Student: The target is a DUF1707 domain-containing protein from Candidatus Nealsonbacteria.

Target sequence: MSNLSDAELRQRIKQLEAQGKTGVTDPELDALNRAQTDRLSDEEILSLIKSRPSQGKPIGKLAAAARARNLSF

Starting antibody Fv: VH: EVKLVESGPELKKPGETVKISCKASGFIFTSYEMNWVKQAPGKGLKWMGWINIGTGKPTYADDFKGRFAFSLETSASTAYLQINNLKNEDTATYFCARLDEEYDGLLYWGQGTTLTVSS VL: DIVMTQAPATLSVTPGDRVSLSCRASQSVSTLLYWYQQKSHESPRLLLKYISIPESGIPSRFSGSGSGSDFTLTINSVEPEDVGMYYCQNEIQIPWTFGGGTKLEIK

A model of the two together, with the target as the first chain:
Amino acid sequence: MSNLSDAELRQRIKQLEAQGKTGVTDPELDALNRAQTDRLSDEEILSLIKSRPSQGKPIGKLAAAARARNLSF
Amino acid sequence: EVKLVESGPELKKPGETVKISCKASGFIFTSYEMNWVKQAPGKGLKWMGWINIGTGKPTYADDFKGRFAFSLETSASTAYLQINNLKNEDTATYFCARLDEEYDGLLYWGQGTTLTVSS
Amino acid sequence: DIVMTQAPATLSVTPGDRVSLSCRASQSVSTLLYWYQQKSHESPRLLLKYISIPESGIPSRFSGSGSGSDFTLTINSVEPEDVGMYYCQNEIQIPWTFGGGTKLEIK
């Protein structure tokens, strides 16, 4: 996971999601989602949590990462 | 299929203890929180808090700090709600619930455990 | 704690009616506002997320609107199966809080 580029990570996530998989039920997709958010700084996570919902974009994975880091938002 | 199955109805007396279980299947159990929600008879929904399944760390709403304890049995994919020193006001249905991965919101709900506390 | 106030407490309607259920938050909840339906003797069901985004399988007659602290759930043409309780909820801060609910019933 940590040796994939950001582009490779996004591509693998998209492939699994196209198969109907979610991070709730698929261990590889769960690990890829965590790897993706692990690359974000605390500030990047909080900024995205603030901006994405008004655009209709999901924040569930970001919120889970923030909770794991004990960040308030 | 993602599923939460709670333990059966409980009839208790004041001062007793109850332990309600919530067994998850079809989930990656260790990646998310398990939420608990109380609904007193004829009343609305009240969020009690959650337990982080990965760390085992509970977070309680203020009204549920004290007599209430969240715990896990990870090997059985099961979360527990324990209520000590039961009071009549604890009479309620208790739900376990999990968030939608993408948008949050309580998407997955157990069927509810009815607890009756009476003398 | 954020107080979520729902109105009316009870809404008695005829099938086919267009109805609106109000939810007001005591402070801004941004877009982190959710709607649930609970039928008699059932678990709550997530209807709308982020004010207006329907969950998979939710009929198109359900829609949501509003912003900040003032929100509306609209059922464009009520069907008999829509009878039940409707709750709004915020997830902007803990404790997460629900409104008191609106009971939808058929005349």

All structures and binding effects here are computed, not measured.

Numbering sequentially along each chain, what does heavy-chain Y103W do?

Tutor: Predicted binding is greatly reduced. The CDR-H3 tyrosine rests against target P58, while the tryptophan variant has no reliable placement. The larger ring may fit poorly in this setting.

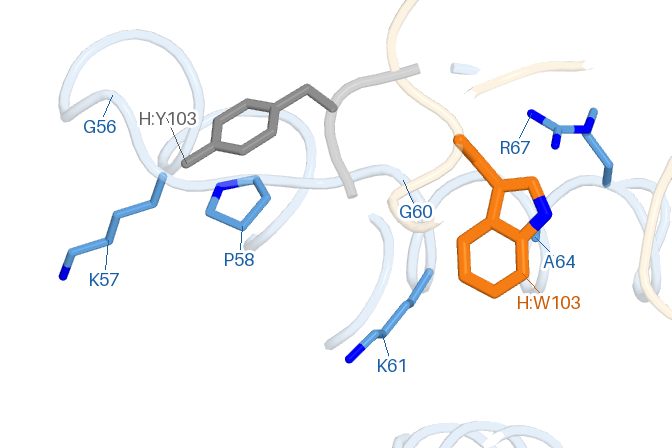
Heavy-chain Y103W is overlaid on the earlier pose near target K57 and P58, with the old side chain gray, the new orange and target residues blue. The close-ups each come from a single predicted structure, whose polar contacts are dashed; the discussion ignores those that don't recur across predictions.

Student: What about heavy-chain F27Y with E101Q?

Tutor: Predicted binding is weaker. Heavy-chain F27 touches target V24, and heavy-chain E101 hydrogen-bonds to the backbone of target G23, V24 and K61. The variant's pose is uncertain, and either swap could be responsible.

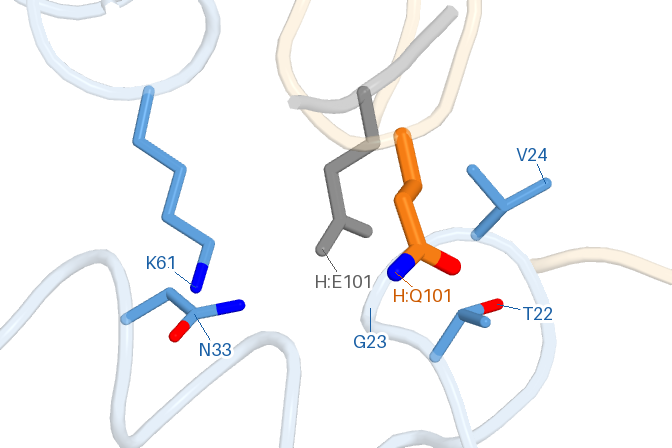
Heavy-chain E101Q is overlaid on the earlier pose near target G23, V24 and K61.

Student: And light-chain Q93S?

Tutor: Predicted binding is essentially unchanged, so the starting design remains the current lead. Neither side chain at this CDR-L3 position keeps a lasting contact with the target.

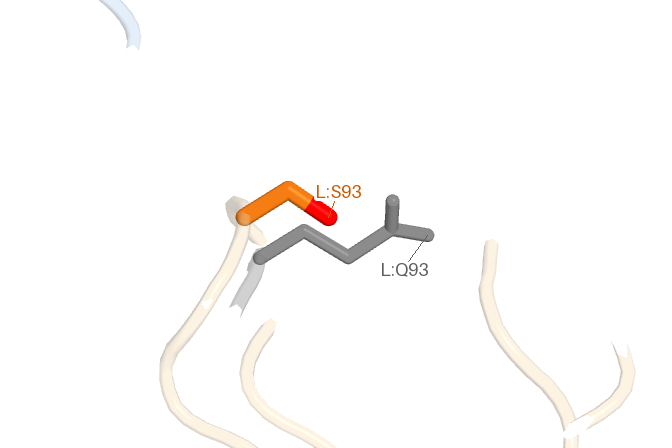
Light-chain Q93S is shown with no target residue nearby.

Student: How do heavy-chain E101Q and E102D fare together?

Tutor: They bring a large predicted loss. Heavy-chain E102 makes backbone hydrogen bonds with target I59 and G60 and a salt bridge with target K61. Shortening it while neutralizing its neighbor may unsettle CDR-H3, though there is no dependable pose to check.

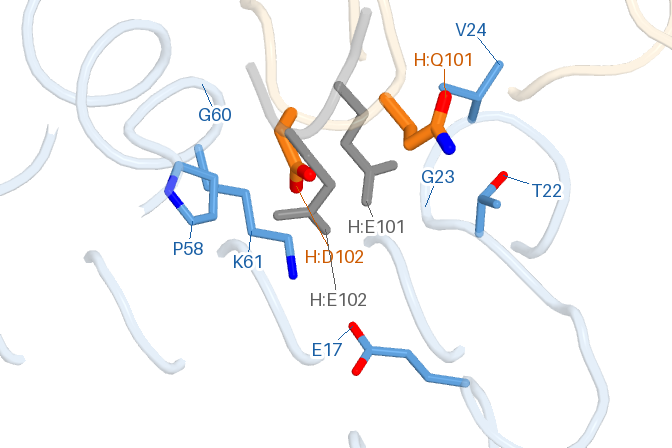
Heavy-chain E101Q and E102D are overlaid on the earlier pose near target G23, G60 and K61.

Student: What happens with light-chain I53K?

Tutor: It is predicted to destabilize the complex greatly. This CDR-L2 isoleucine only grazes target G56, and the lysine variant cannot be placed reliably, so the contacts leave the loss unexplained.

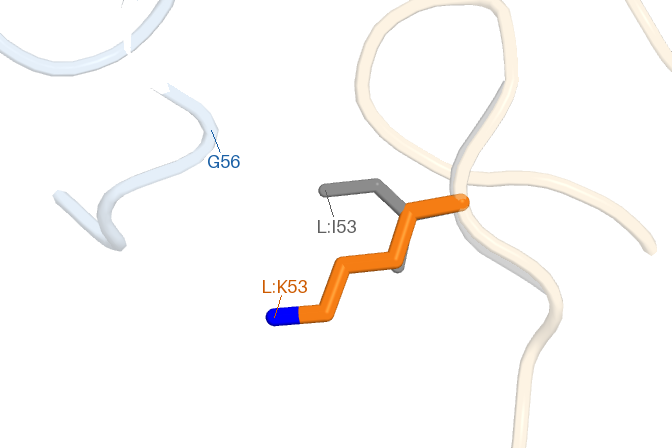
Light-chain I53K is overlaid on the earlier pose beside target G56.

Student: And heavy-chain G26S with light-chain Y50F?

Tutor: Predicted binding is about the same, and neither is kept. Heavy-chain position 26 skims target V24 and T25 either way. Light-chain F50 loses the tyrosine's hydrogen bond to the target I59 backbone but lies against target P53 and I59, suggesting the hydroxyl is dispensable.

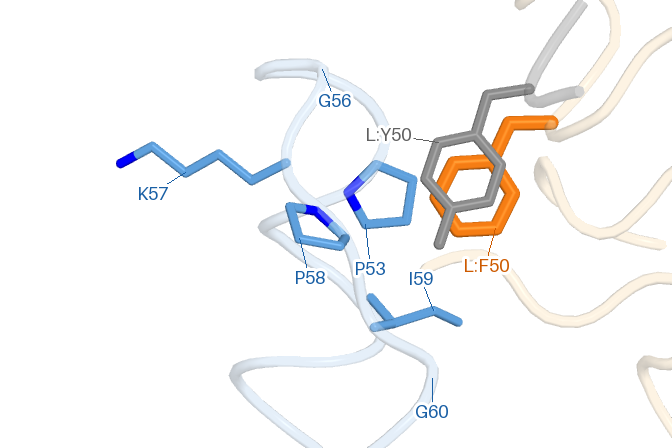
Light-chain Y50F is shown near target P53, P58 and I59.

Student: What does the trial of heavy-chain I28V and L99N give?

Tutor: Predicted binding is improved, making this the current lead. Like isoleucine, the CDR-H1 valine lies along target V24 through P27 and D30, with a backbone hydrogen bond to target V24. Heavy-chain position 99 still only brushes target R67. The new hydrogen bonds come from heavy-chain T30, to target D30 and R34. Perhaps the loops settle differently, but neither swap can be credited alone.

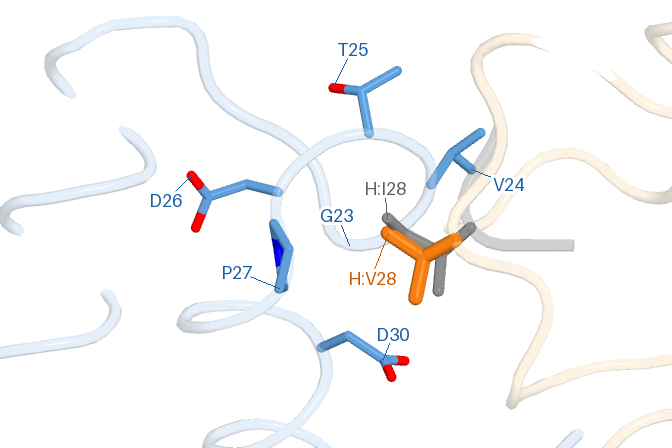
Heavy-chain I28V is shown beside target V24, P27 and D30.

Student: From there, what about light-chain L32Y?

Tutor: Predicted binding is much weaker. The CDR-L1 leucine makes a hydrophobic contact with target I59. Tyrosine may crowd that spot, although the variant's pose is unresolved.

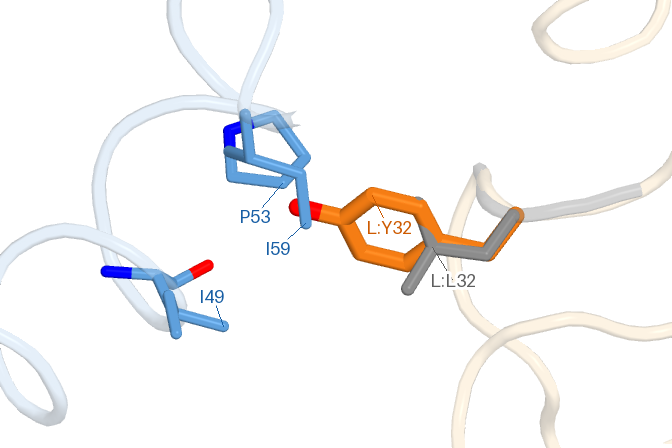
Light-chain L32Y is overlaid on the earlier pose near target I49, P53 and I59.

Student: And heavy-chain D104I with light-chain T31S?

Tutor: The predicted loss is large. Heavy-chain D104 forms a salt bridge with target R67, which isoleucine trades for packing against target G60 and A63. Light-chain position 31 touches target P53 either way, so the missing charge pair is the likelier cause, though this trial does not isolate it.

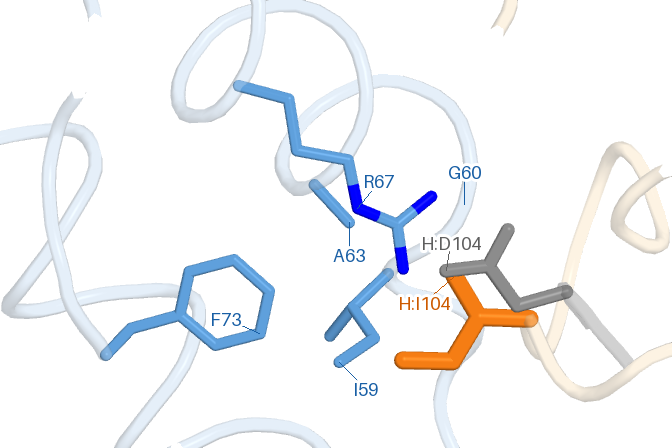
Heavy-chain D104I is shown near target G60, A63 and R67.

Student: How about heavy-chain Y103N with light-chain E91P?

Tutor: Predicted binding is sharply reduced, with no trustworthy pose. Asparagine removes the ring that meets target P58. Light-chain E91 has no persistent target contact, but proline could distort CDR-L3, so both swaps are suspects.

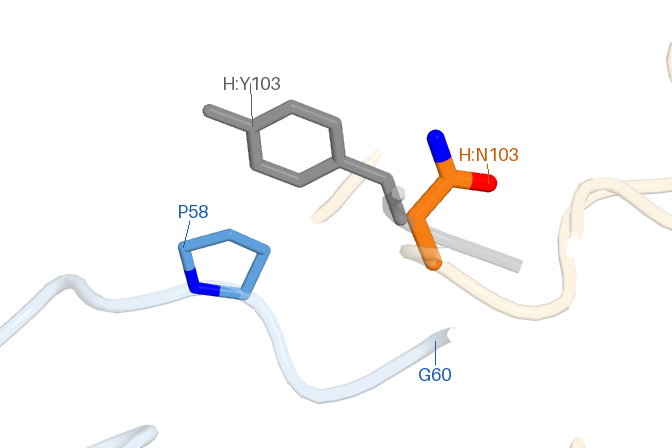
Heavy-chain Y103N is overlaid on the earlier pose near target P58 and G60.

Student: What comes of heavy-chain Y103W with light-chain T31S?

Tutor: Predicted binding is stronger, and both join the current lead. Tryptophan extends the contact from target P58 to G56 and K57, while serine stays against target P53 and adds a hydrogen bond to its backbone. The same tryptophan gives a large predicted loss in the starting design, so its value apparently depends on the serine, the earlier heavy-chain swaps, or both.

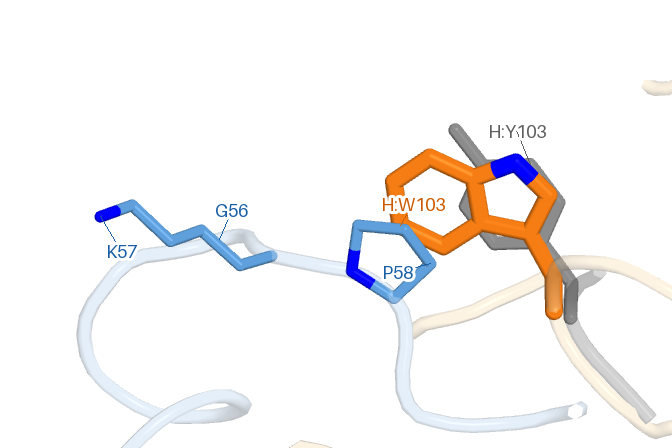
Heavy-chain Y103W is shown beside target G56, K57 and P58.

Student: And heavy-chain V28H with D104W?

Tutor: That design is far inferior by the score and has no clear pose. Tryptophan cannot keep the salt bridge to target R67, and histidine may fit poorly where valine lines target V24 through P27. Their effects cannot be separated.

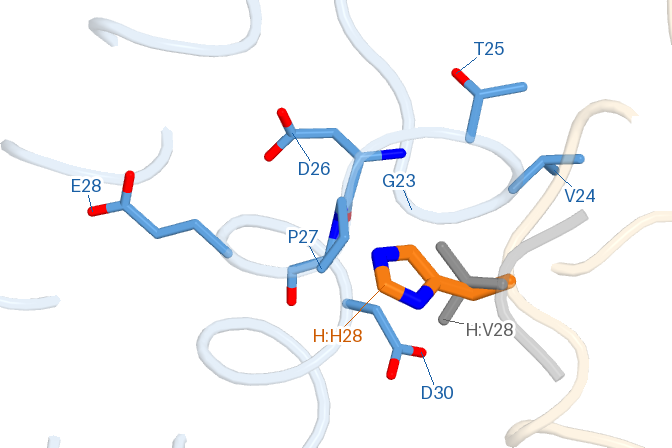
Heavy-chain V28H is overlaid on the earlier pose near target V24, P27 and D30.

Student: What does light-chain I92Q do?

Tutor: It is predicted to stabilize the complex and enters the current lead. Isoleucine hardly reaches target F73, whereas glutamine's amide hydrogen-bonds to its backbone. Heavy-chain W103 also gains contact with target P53 and I59. These additions seem to outweigh losses elsewhere, including the salt bridge between heavy-chain E102 and target K61.

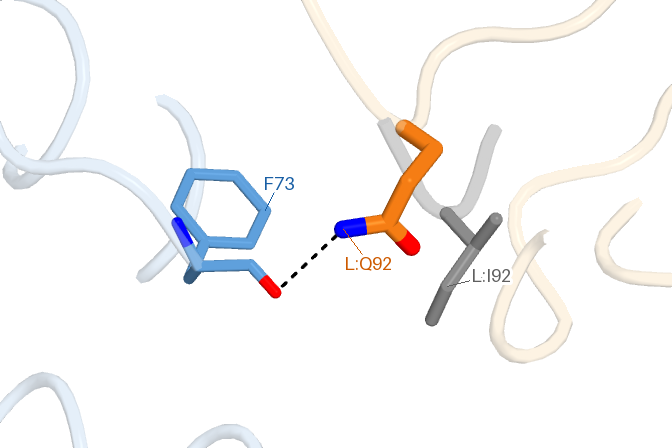
Light-chain I92Q is shown beside target F73.

Student: What about heavy-chain E102V with light-chain Q92I?

Tutor: Predicted binding is far weaker. Isoleucine touches target F73 but gives up the hydrogen bond. Valine preserves the backbone bonds to target I59 and G60, yet neighboring heavy-chain E101 loses its packing against target K61. The reversion undoes a predicted gain, and valine may add to the cost.

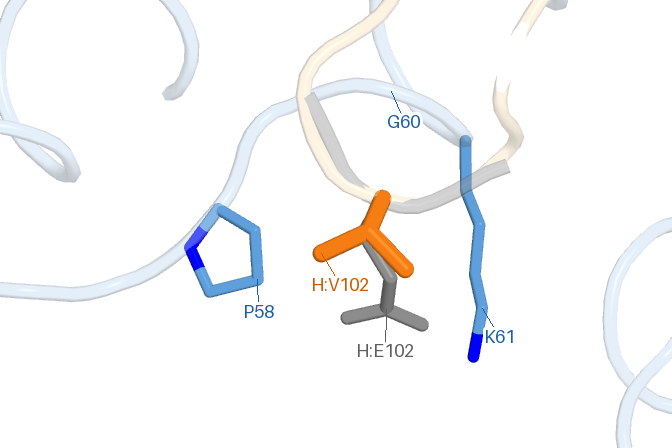
Heavy-chain E102V is shown near target P58, G60 and K61.

Student: And heavy-chain W103I?

Tutor: A large predicted loss follows. Tryptophan spans target P53 and G56 through I59, while isoleucine merely skims target G60. New hydrogen bonds elsewhere apparently cannot replace a broad ring over this loop.

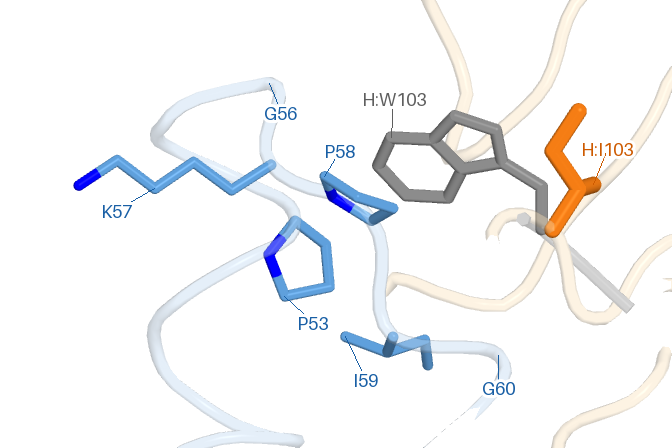
Heavy-chain W103I is shown near target P53 and G56 through G60.

Student: How does heavy-chain D100Q fare?

Tutor: Predicted binding is greatly reduced. Aspartate scarcely meets target G60, and glutamine holds no stable contact, so direct interactions explain little. Heavy-chain W103 does lose target P53 and I59, suggesting that the aspartate helps shape CDR-H3.

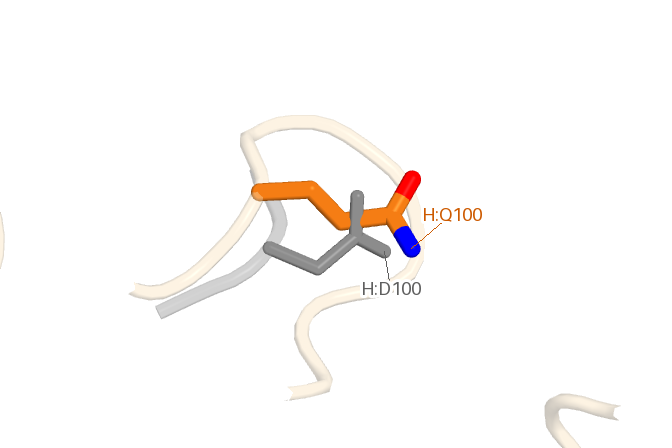
Heavy-chain D100Q is shown with no target residue nearby.

Student: Which design is best overall?

Tutor: The one carrying heavy-chain I28V, L99N and Y103W with light-chain T31S and I92Q. Its predicted binding is much stronger than the starting design's, and its interface is modelled with confidence.

Final sequence: VH: EVKLVESGPELKKPGETVKISCKASGFVFTSYEMNWVKQAPGKGLKWMGWINIGTGKPTYADDFKGRFAFSLETSASTAYLQINNLKNEDTATYFCARNDEEWDGLLYWGQGTTLTVSS VL: DIVMTQAPATLSVTPGDRVSLSCRASQSVSSLLYWYQQKSHESPRLLLKYISIPESGIPSRFSGSGSGSDFTLTINSVEPEDVGMYYCQNEQQIPWTFGGGTKLEIK

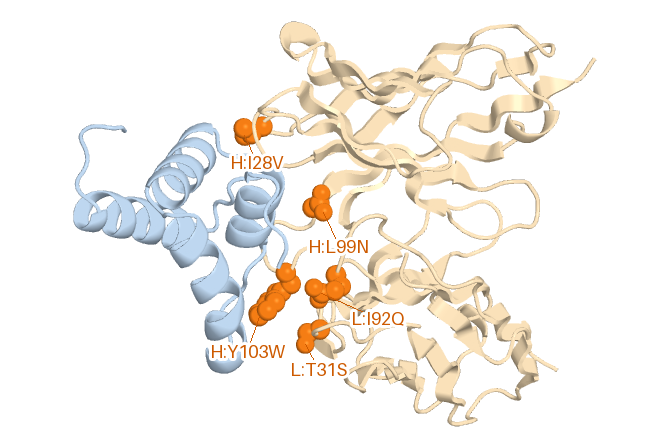
The final complex shows the target in pale blue, the binder in pale orange and the changed side chains as orange spheres.

Student: What does this target want from a binder?

Tutor: The predictions favor aromatic cover for the target loop around P58, from heavy-chain W103 in this combination of swaps and a ring at light-chain position 50. They favor a compact hydrophobic residue at heavy-chain position 28 along target V24 through P27, with hydroxyls at heavy-chain T30 and S31 facing target D30 and R34. Target R67 pairs with acidic heavy-chain E33 and D104, while exposed target backbone suits polar partners: heavy-chain E101 at target G23 and light-chain Q92 at target F73.

They disfavor heavy-chain W103I and D100Q and light-chain L32Y and I53K. Replacing heavy-chain E101, E102 or D104 also looks risky, though that evidence comes only from paired swaps.